# Shaping a minibinder for a MazG domain protein

The target is a MazG nucleotide pyrophosphohydrolase domain-containing protein from Agrobacterium vitis.

Target sequence: MVKISEDDTVPSIQAKIVDFCRGFEFDADIASRFLELQSEVGELAKEALRRTDYGKRRFSPSVEWENELGDILFSLVCLANQSATDLASALSNALEKYEDRWEKKGSISSDSD

The site is mostly helical, with flanking loops. Here the target presents hydrophobic residues, including Phe26, Phe34, Leu35, Leu49 and Tyr54, alongside the acidic Glu36, Glu40, Glu43 and Asp71. The binder has 86 residues and four helices.

Starting binder: GLKEIVYKLAEIMAELFSLPFNDEDALELAKIQYKFKEKLHEAFGDDYKILFRRSNYSDEDREELMEIVKDFIEDLYDLYEKIKNR

Here is the predicted structure of the unmutated complex.
Amino acid sequence: MVKISEDDTVPSIQAKIVDFCRGFEFDADIASRFLELQSEVGELAKEALRRTDYGKRRFSPSVEWENELGDILFSLVCLANQSATDLASALSNALEKYEDRWEKKGSISSDSD
Amino acid sequence: GLKEIVYKLAEIMAELFSLPFNDEDALELAKIQYKFKEKLHEAFGDDYKILFRRSNYSDEDREELMEIVKDFIEDLYDLYEKIKNR
Repeated sequence: MVKISEDDTVPSIQAKIVDFCRGFEFDADIASRFLELQSEVGELAKEALRRTDYGKRRFSPSVEWENELGDILFSLVCLANQSATDLASALSNALEKYEDRWEKKGSISSDSD
Repeated sequence: GLKEIVYKLAEIMAELFSLPFNDEDALELAKIQYKFKEKLHEAFGDDYKILFRRSNYSDEDREELMEIVKDFIEDLYDLYEKIKNR
């Protein structure tokens, strides 16, 4: 039904997810969207632990890992749409911030003293 | 209510992520997040994500969800205390 292709942009993906959520009546508020995102991170954590034997082995991805990344992206897009957030702009701002920190400290992490 | 508890969860996460993590802390966080999803799965079954996507909680589901989120907050707070007091 809804398909994402290599020709999609971030805005077009956001628009497609709006239509998908409308069709399935996925109309949760921000708090429920946050809980959903947290549960998806839990699923990813499960795969990270399983694929490394709880940190004892080198990570190797799986179909389950791939599927969970898709679920996380869906959840993130839903959260962005619910808050009227333009993800392309938000990502551009984040990249600009990371570039500035790299030039000042040689790292991408937040300033800390 | 449920909204208040969810915003408390957001608060502890913001506080926790402001602290310096070592590899052991990151592993512990992953275990806490896995435990949270396991409790959701155990309580609500394979379709638990629909509850979040429609926010259509029965009173029983809302109460159980609140307890699971409270447990998650406790685990995060314990990790926060551990790192902060190191």

Nothing here is measured in a laboratory: the structures and the outcomes are all computed predictions. Each trial makes one or more substitutions in the parent, the best binder so far, and is compared with it. Residues belong to the binder unless marked as the target's.

## Trial 1

What does Tyr34Arg + Lys37Pro do to predicted binding? It improves it, and this design becomes the parent. In helix 2, Arg34 keeps tyrosine's contacts with target Lys46 and Leu49 and adds a hydrogen bond to target Tyr54. Pro37 still rests against target Gly42 and Glu43, giving up a salt bridge to the latter but removing a positive charge near target Lys46. His41 now hydrogen-bonds to target Glu43. Either substitution could account for the gain.

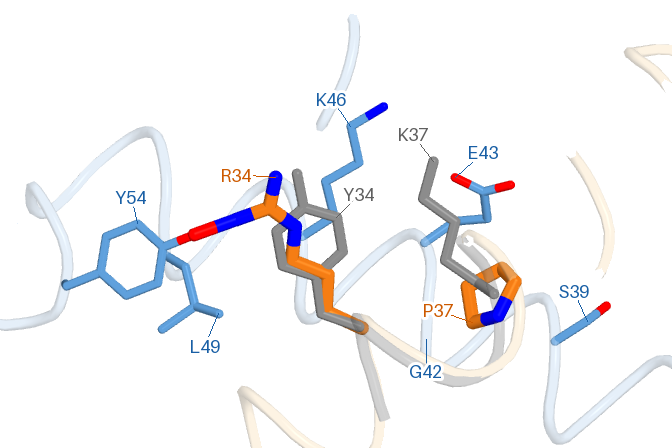
Tyr34Arg + Lys37Pro near target Gly42, Glu43, Lys46, Leu49 and Tyr54, with old side chains gray, new ones orange and target residues blue. These views use one predicted model apiece and draw its polar contacts as dashes; some don't hold up in repeat predictions, and the text doesn't count them.

## Trial 2

Would Gln33Asp + Tyr48Met + Lys49Leu strengthen the binder's modelled grip? No, it weakens it, so the parent stays. In helix 3, Leu49 loses lysine's salt bridges to the target's acidic patch, and Met48 loses tyrosine's hydrogen bond to target Glu43. Position 33 only grazes the target either way, so the lost polar contacts are the likelier cause.

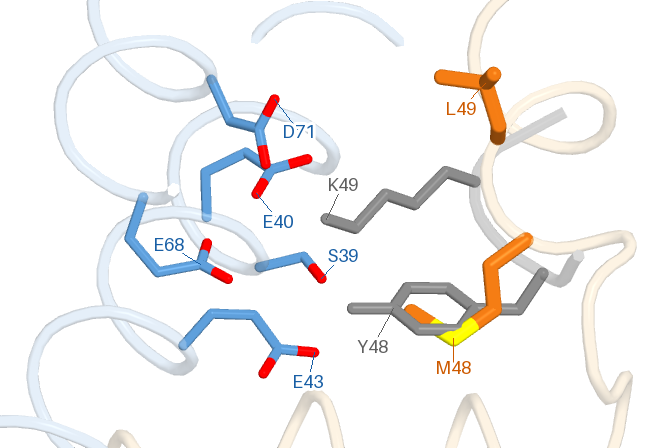
Tyr48Met + Lys49Leu near target Ser39, Glu40, Glu43, Glu68 and Asp71.

## Trial 3

Is Phe21Met + His41Arg expected to increase affinity? Yes, an increase is expected, and both are carried forward. Arg41, in helix 2, turns a hydrogen bond with target Glu43 into a salt bridge, which plausibly outweighs sitting near the positive target Lys46. Loop position 21 has no lasting contact before or after.

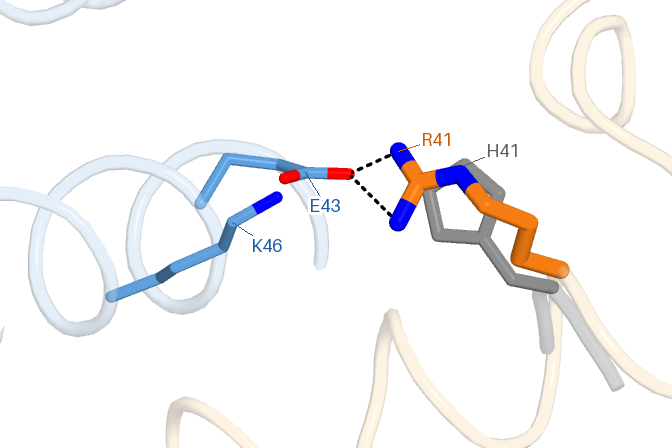
His41Arg beside target Glu43 and Lys46.

## Trial 4

How does Ala30Arg + Pro37Asn + Arg54Trp affect predicted binding? It impairs it severely, and the parent stands. In the parent, Ala30 touches target Leu49, Pro37 lies against target Gly42 and Glu43, and Arg54 hydrogen-bonds to the backbone of target Phe24. The variant cannot be placed reliably on the target, so there are no new contacts to show which substitution does the harm.

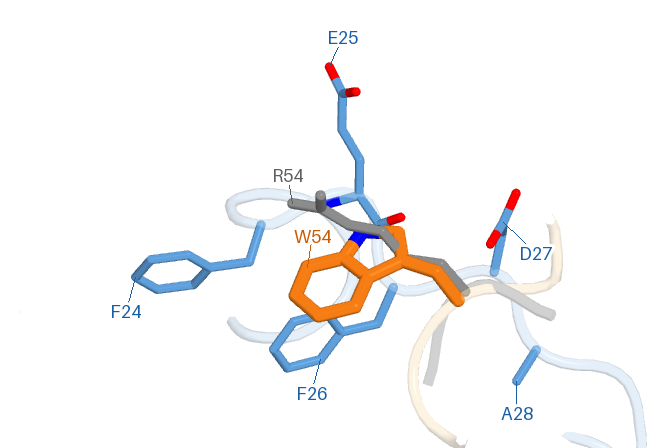
Arg54Trp with target residues Phe24 through Ala28.

## Trial 5

Would Arg86Asn tighten the grip? No, predicted binding stays roughly where it was, and Arg86 remains. This is the binder's last residue, and neither side chain makes steady contact with the target.

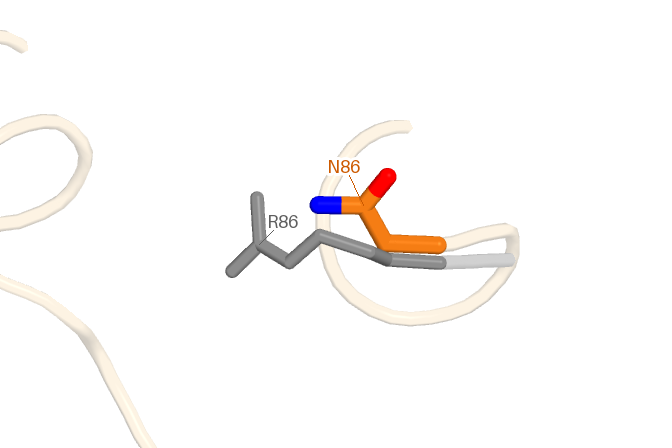
Arg86Asn, with no target residue close enough to draw.

## Trial 6

Is Phe36Tyr + Tyr48Ala expected to raise affinity? No; a decrease is expected, and neither is kept. Tyr36, in helix 2, preserves contact with target Gln38 and Ser39 and adds a hydrogen bond to the backbone of target Leu35. Ala48, however, no longer reaches target Ser39 or Glu43. Losing that ring may cost more than the new bond returns.

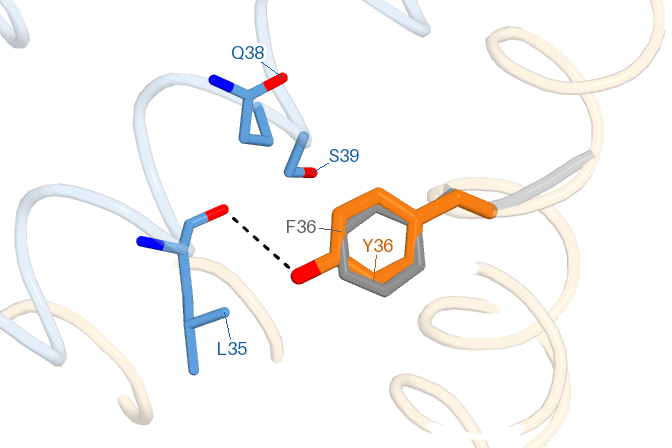
Phe36Tyr beside target Leu35, Gln38 and Ser39.

## Trial 7

What does Lys3Phe + Lys49Glu mean for predicted binding? It impairs it, leaving the parent in place. Lys49 forms salt bridges with target Glu40, Glu68 and Asp71, whereas Glu49 sets a negative charge beside target Glu40 and Glu43. Attraction probably turns to repulsion. Position 3, in helix 1, only brushes the target in either form.

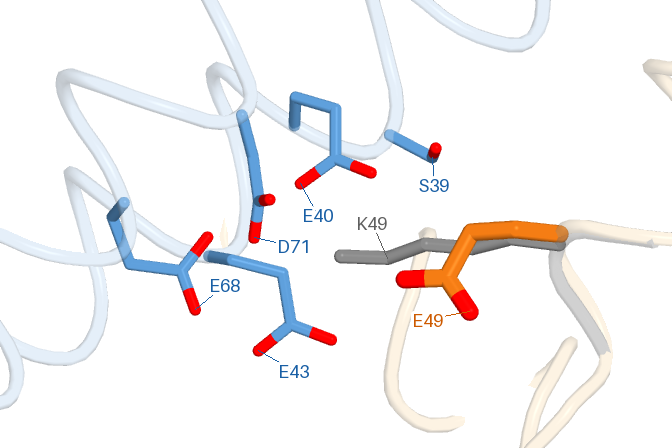
Lys49Glu among target Glu40, Glu43, Glu68 and Asp71.

## Trial 8

Would Ala30Phe strengthen the binder's hold? No, modelled binding is about the same, so Ala30 stays. Both side chains meet target Leu49 from helix 2. There seems to be room for a ring, but it finds no additional partner.

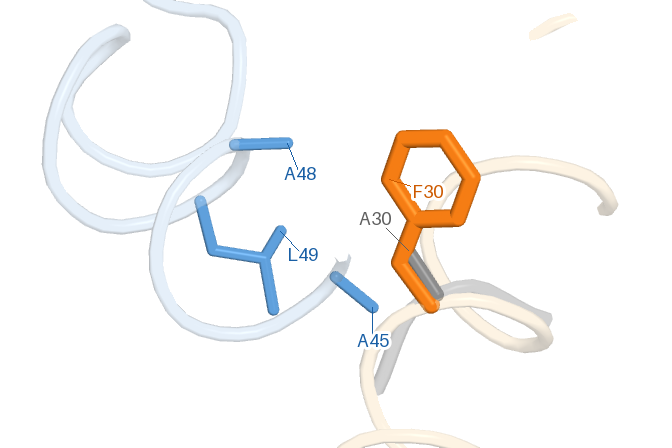
Ala30Phe near target Ala45, Ala48 and Leu49.

## Trial 9

Should we expect higher affinity from Val6Ile + Leu40Phe + Lys49Pro? No; lower affinity is predicted, and the parent is retained. Ile6, in helix 1, keeps target Ala31 and Leu35 but loses target Phe34, while Phe40 loses leucine's faint touch on target Ser39. Pro49 forfeits the lysine's salt bridges and may also disturb helix 3. These effects cannot be separated here.

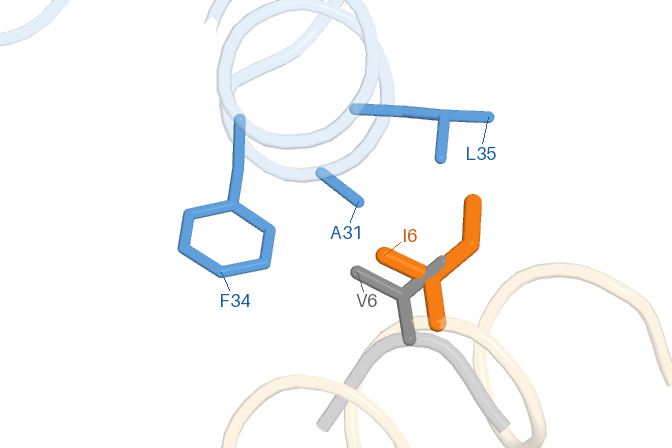
Val6Ile against target Ala31, Phe34 and Leu35.

## Trial 10

How does predicted binding respond to Ile50Thr + Phe52His? It worsens, and both are dropped. Thr50 loses isoleucine's contact with target Phe26. His52 gains a hydrogen bond to target Glu36 but no longer covers target Leu35. Making helix 3 more polar here appears to sacrifice useful hydrophobic contact.

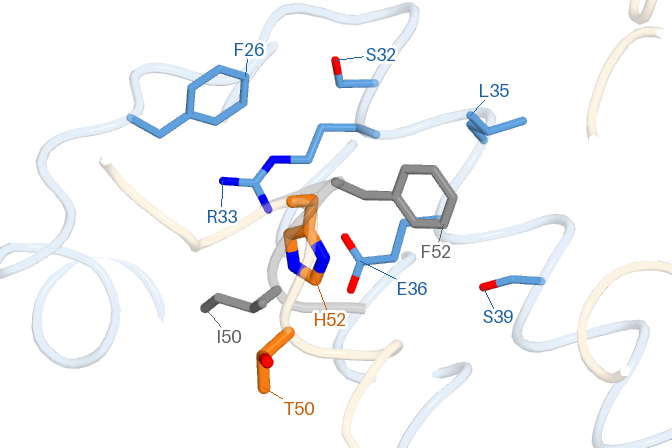
Ile50Thr + Phe52His near target Phe26, Leu35 and Glu36.

## Trial 11

Would Phe52Leu strengthen the grip? Yes, it strengthens predicted binding and gives a new parent. Leu52 nestles against target Leu35 and Glu36 as phenylalanine does, and Pro37 gains contact with target Ser39. This lone substitution earns the credit, perhaps because a smaller side chain that is still hydrophobic lets the helices settle more snugly.

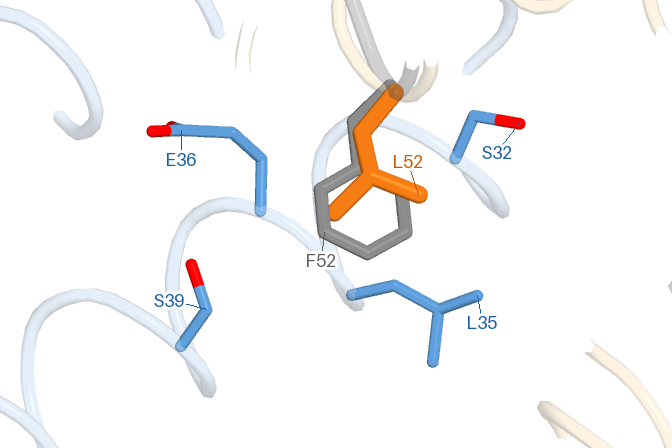
Phe52Leu beside target Ser32, Leu35, Glu36 and Ser39.

## Trial 12

Is Gln33Tyr + Pro37Met + Arg54Asp expected to increase affinity? No; a large decrease is expected, and the parent stays. No trustworthy bound arrangement emerges, so we can only reason from the parent. Tyrosine and methionine might crowd the surface around target Gly42, and aspartate cannot donate arginine's hydrogen bond to the backbone of target Phe24. Trial 4 also changes positions 37 and 54 together, casting suspicion on both.

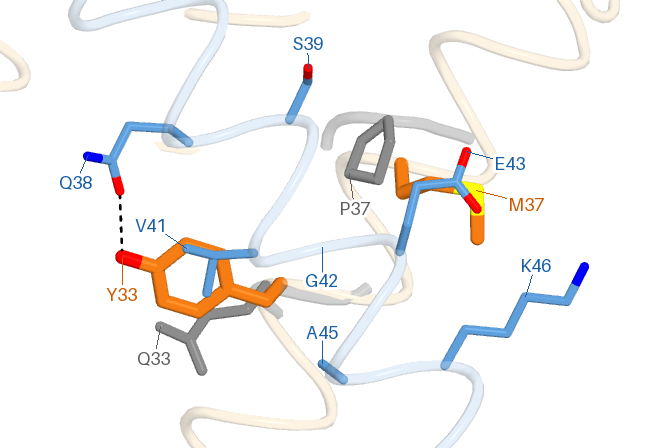
Gln33Tyr + Pro37Met with target Ser39, Val41, Gly42, Glu43 and Ala45.

## Trial 13

What does Leu2Ile + Pro37Ala do to modelled binding? It impairs it, so neither is adopted. Ala37 retains target Gly42 and Glu43 but loses target Ser39, and Leu52 slips off target Leu35. Position 2 stays at the margin, suggesting that proline's ring fills this spot better than a methyl group.

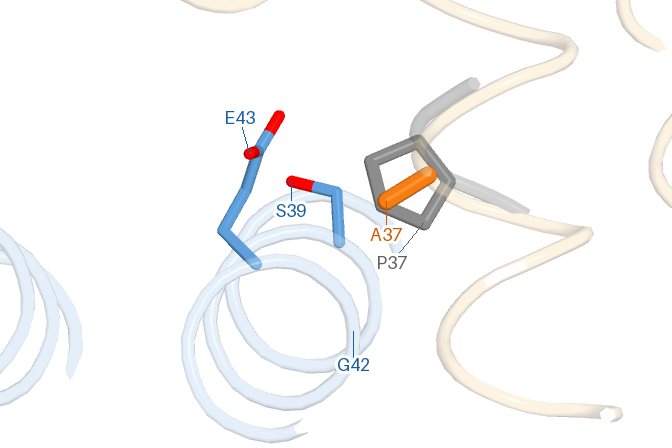
Pro37Ala against target Ser39, Gly42 and Glu43.

## Trial 14

Would Leu2Lys + Ser55Thr give a firmer hold? No, the predicted hold weakens, and the parent is unchanged. Lys2, in helix 1, gains a salt bridge to target Asp29 and a hydrogen bond to target Ser32. Loop residue Thr55 keeps target Ala28 and adds a backbone hydrogen bond to target Asp27. Meanwhile, Lys3 loses its own bridge to target Asp29, and Leu65 leaves target Leu35. These mixed changes do not clearly explain the decline.

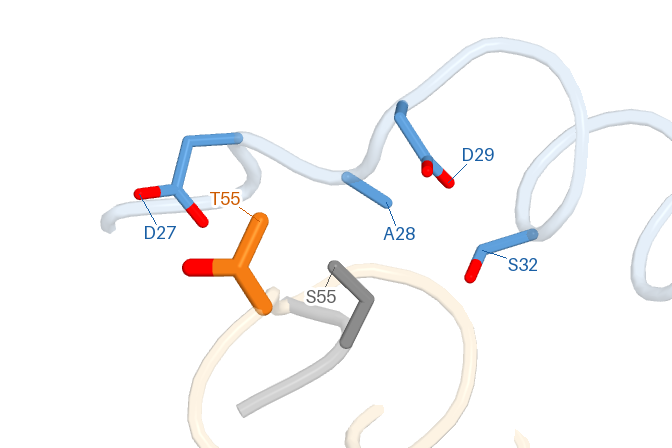
Ser55Thr near target Asp27, Ala28, Asp29 and Ser32.

## Trial 15

Is a gain in affinity expected from Ala26Lys + Arg41His? No; a loss is expected, and both are set aside. Position 26, in helix 2, has no steady target partner either way. His41 loses the salt bridge to target Glu43, and although Lys49 picks up that partner, it apparently does not compensate. This agrees with trial 3.

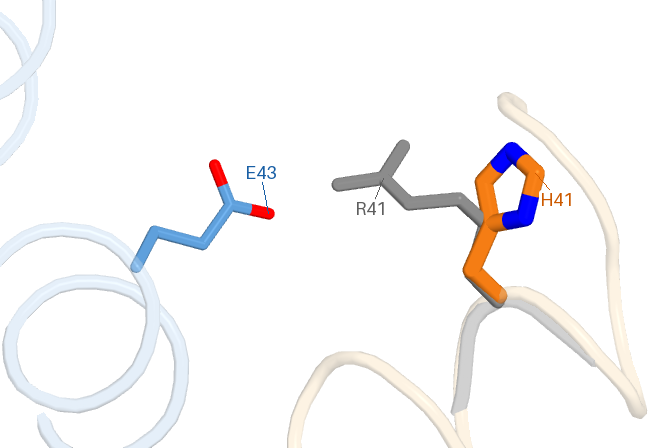
Arg41His beside target Glu43.

## Trial 16

How does Leu27Gly affect predicted binding? It impairs it, so Leu27 stays. Removing the side chain erases contact with target Tyr54, and Val6 also loses target Phe34. Besides leaving hydrophobic surface uncovered, flexible glycine may loosen helix 2.

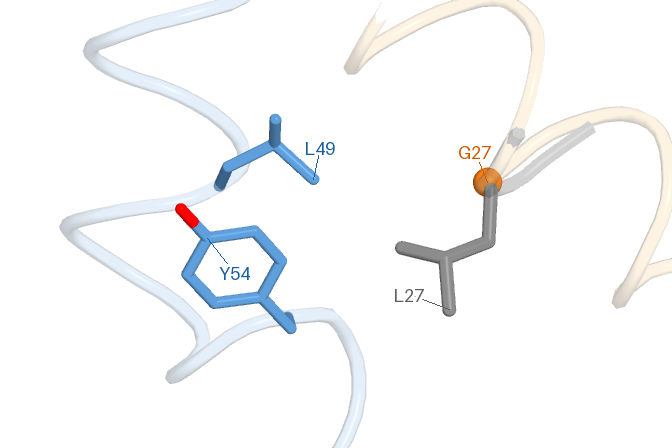
Leu27Gly near target Leu49 and Tyr54.

## Trial 17

Would Lys3Glu strengthen the grip? No, computed binding stays roughly level, and the parent keeps Lys3. The salt bridge with target Asp29 disappears, and Glu3 merely skims target Ala31. That bridge probably contributes little, as is common at the wet edge of an interface.

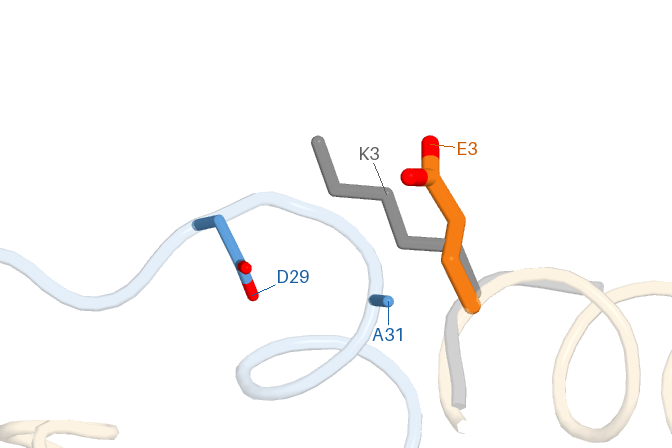
Lys3Glu near target Asp29 and Ala31.

## Trial 18

Is Phe17Tyr + Leu27Ile + Phe72Tyr expected to increase affinity? Yes, an increase is expected, and all three are kept. Ile27 reaches target Leu49 as well as Tyr54, and Phe36 gains target Leu35, although Tyr48 loses its hydrogen bond to target Glu43. Neither Tyr17 in helix 1 nor Tyr72 in helix 4 steadily contacts the target. Better packing at position 27 is a plausible cause, but the tyrosines could act through the fold.

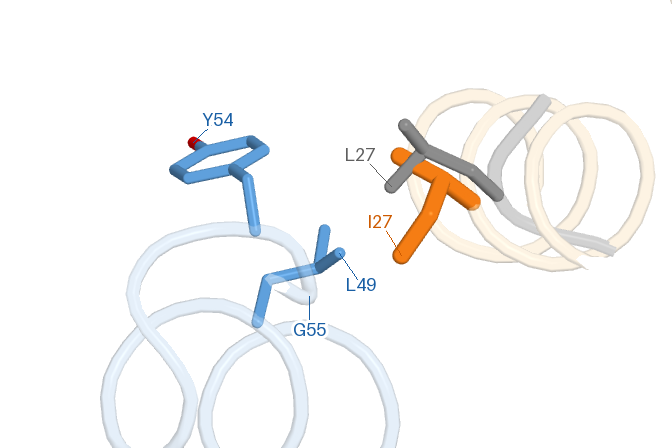
Leu27Ile beside target Leu49, Tyr54 and Gly55.

## The resulting design

Trial 18 gives the best design, predicted to bind far better than the start and with a confidently modelled interface. It carries Phe17Tyr + Phe21Met + Leu27Ile + Tyr34Arg + Lys37Pro + His41Arg + Phe52Leu + Phe72Tyr.

Final binder: GLKEIVYKLAEIMAELYSLPMNDEDAIELAKIQRKFPEKLREAFGDDYKILLRRSNYSDEDREELMEIVKDYIEDLYDLYEKIKNR

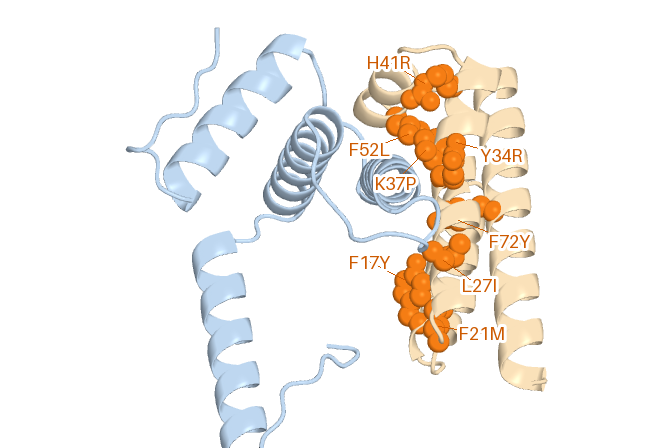
The final complex, with the target pale blue, the binder pale orange and side chains that differ from the start as orange spheres.

## What this target wants

The predictions favor positive side chains facing the target's central acids: Arg41 for target Glu43, and Lys49 for target Glu40 and Asp71. Arg53, never varied, bridges target Glu36 and Glu40 while its backbone pairs with target Asp27 and Ala28.

They also favor well-fitted hydrophobic side chains on either side. Leu52, preferred over phenylalanine, joins Val6 and Phe36 around target Leu35. Ile27 covers target Leu49 and Tyr54, with Arg34 adding packing and a hydrogen bond. Between these patches, the favored designs have compact Pro37 over target Gly42 and aromatic Tyr48 against target Ser39.

The predictions argue against stripping the side chain from position 27. Combined substitutions also warn against removing the charge at 41 or 49, losing the ring at 48, making 50 and 52 polar and, above all, replacing Pro37 and Arg54 together. Extra bulk at position 30 and the charge changes at 3 and 86 bring no predicted benefit.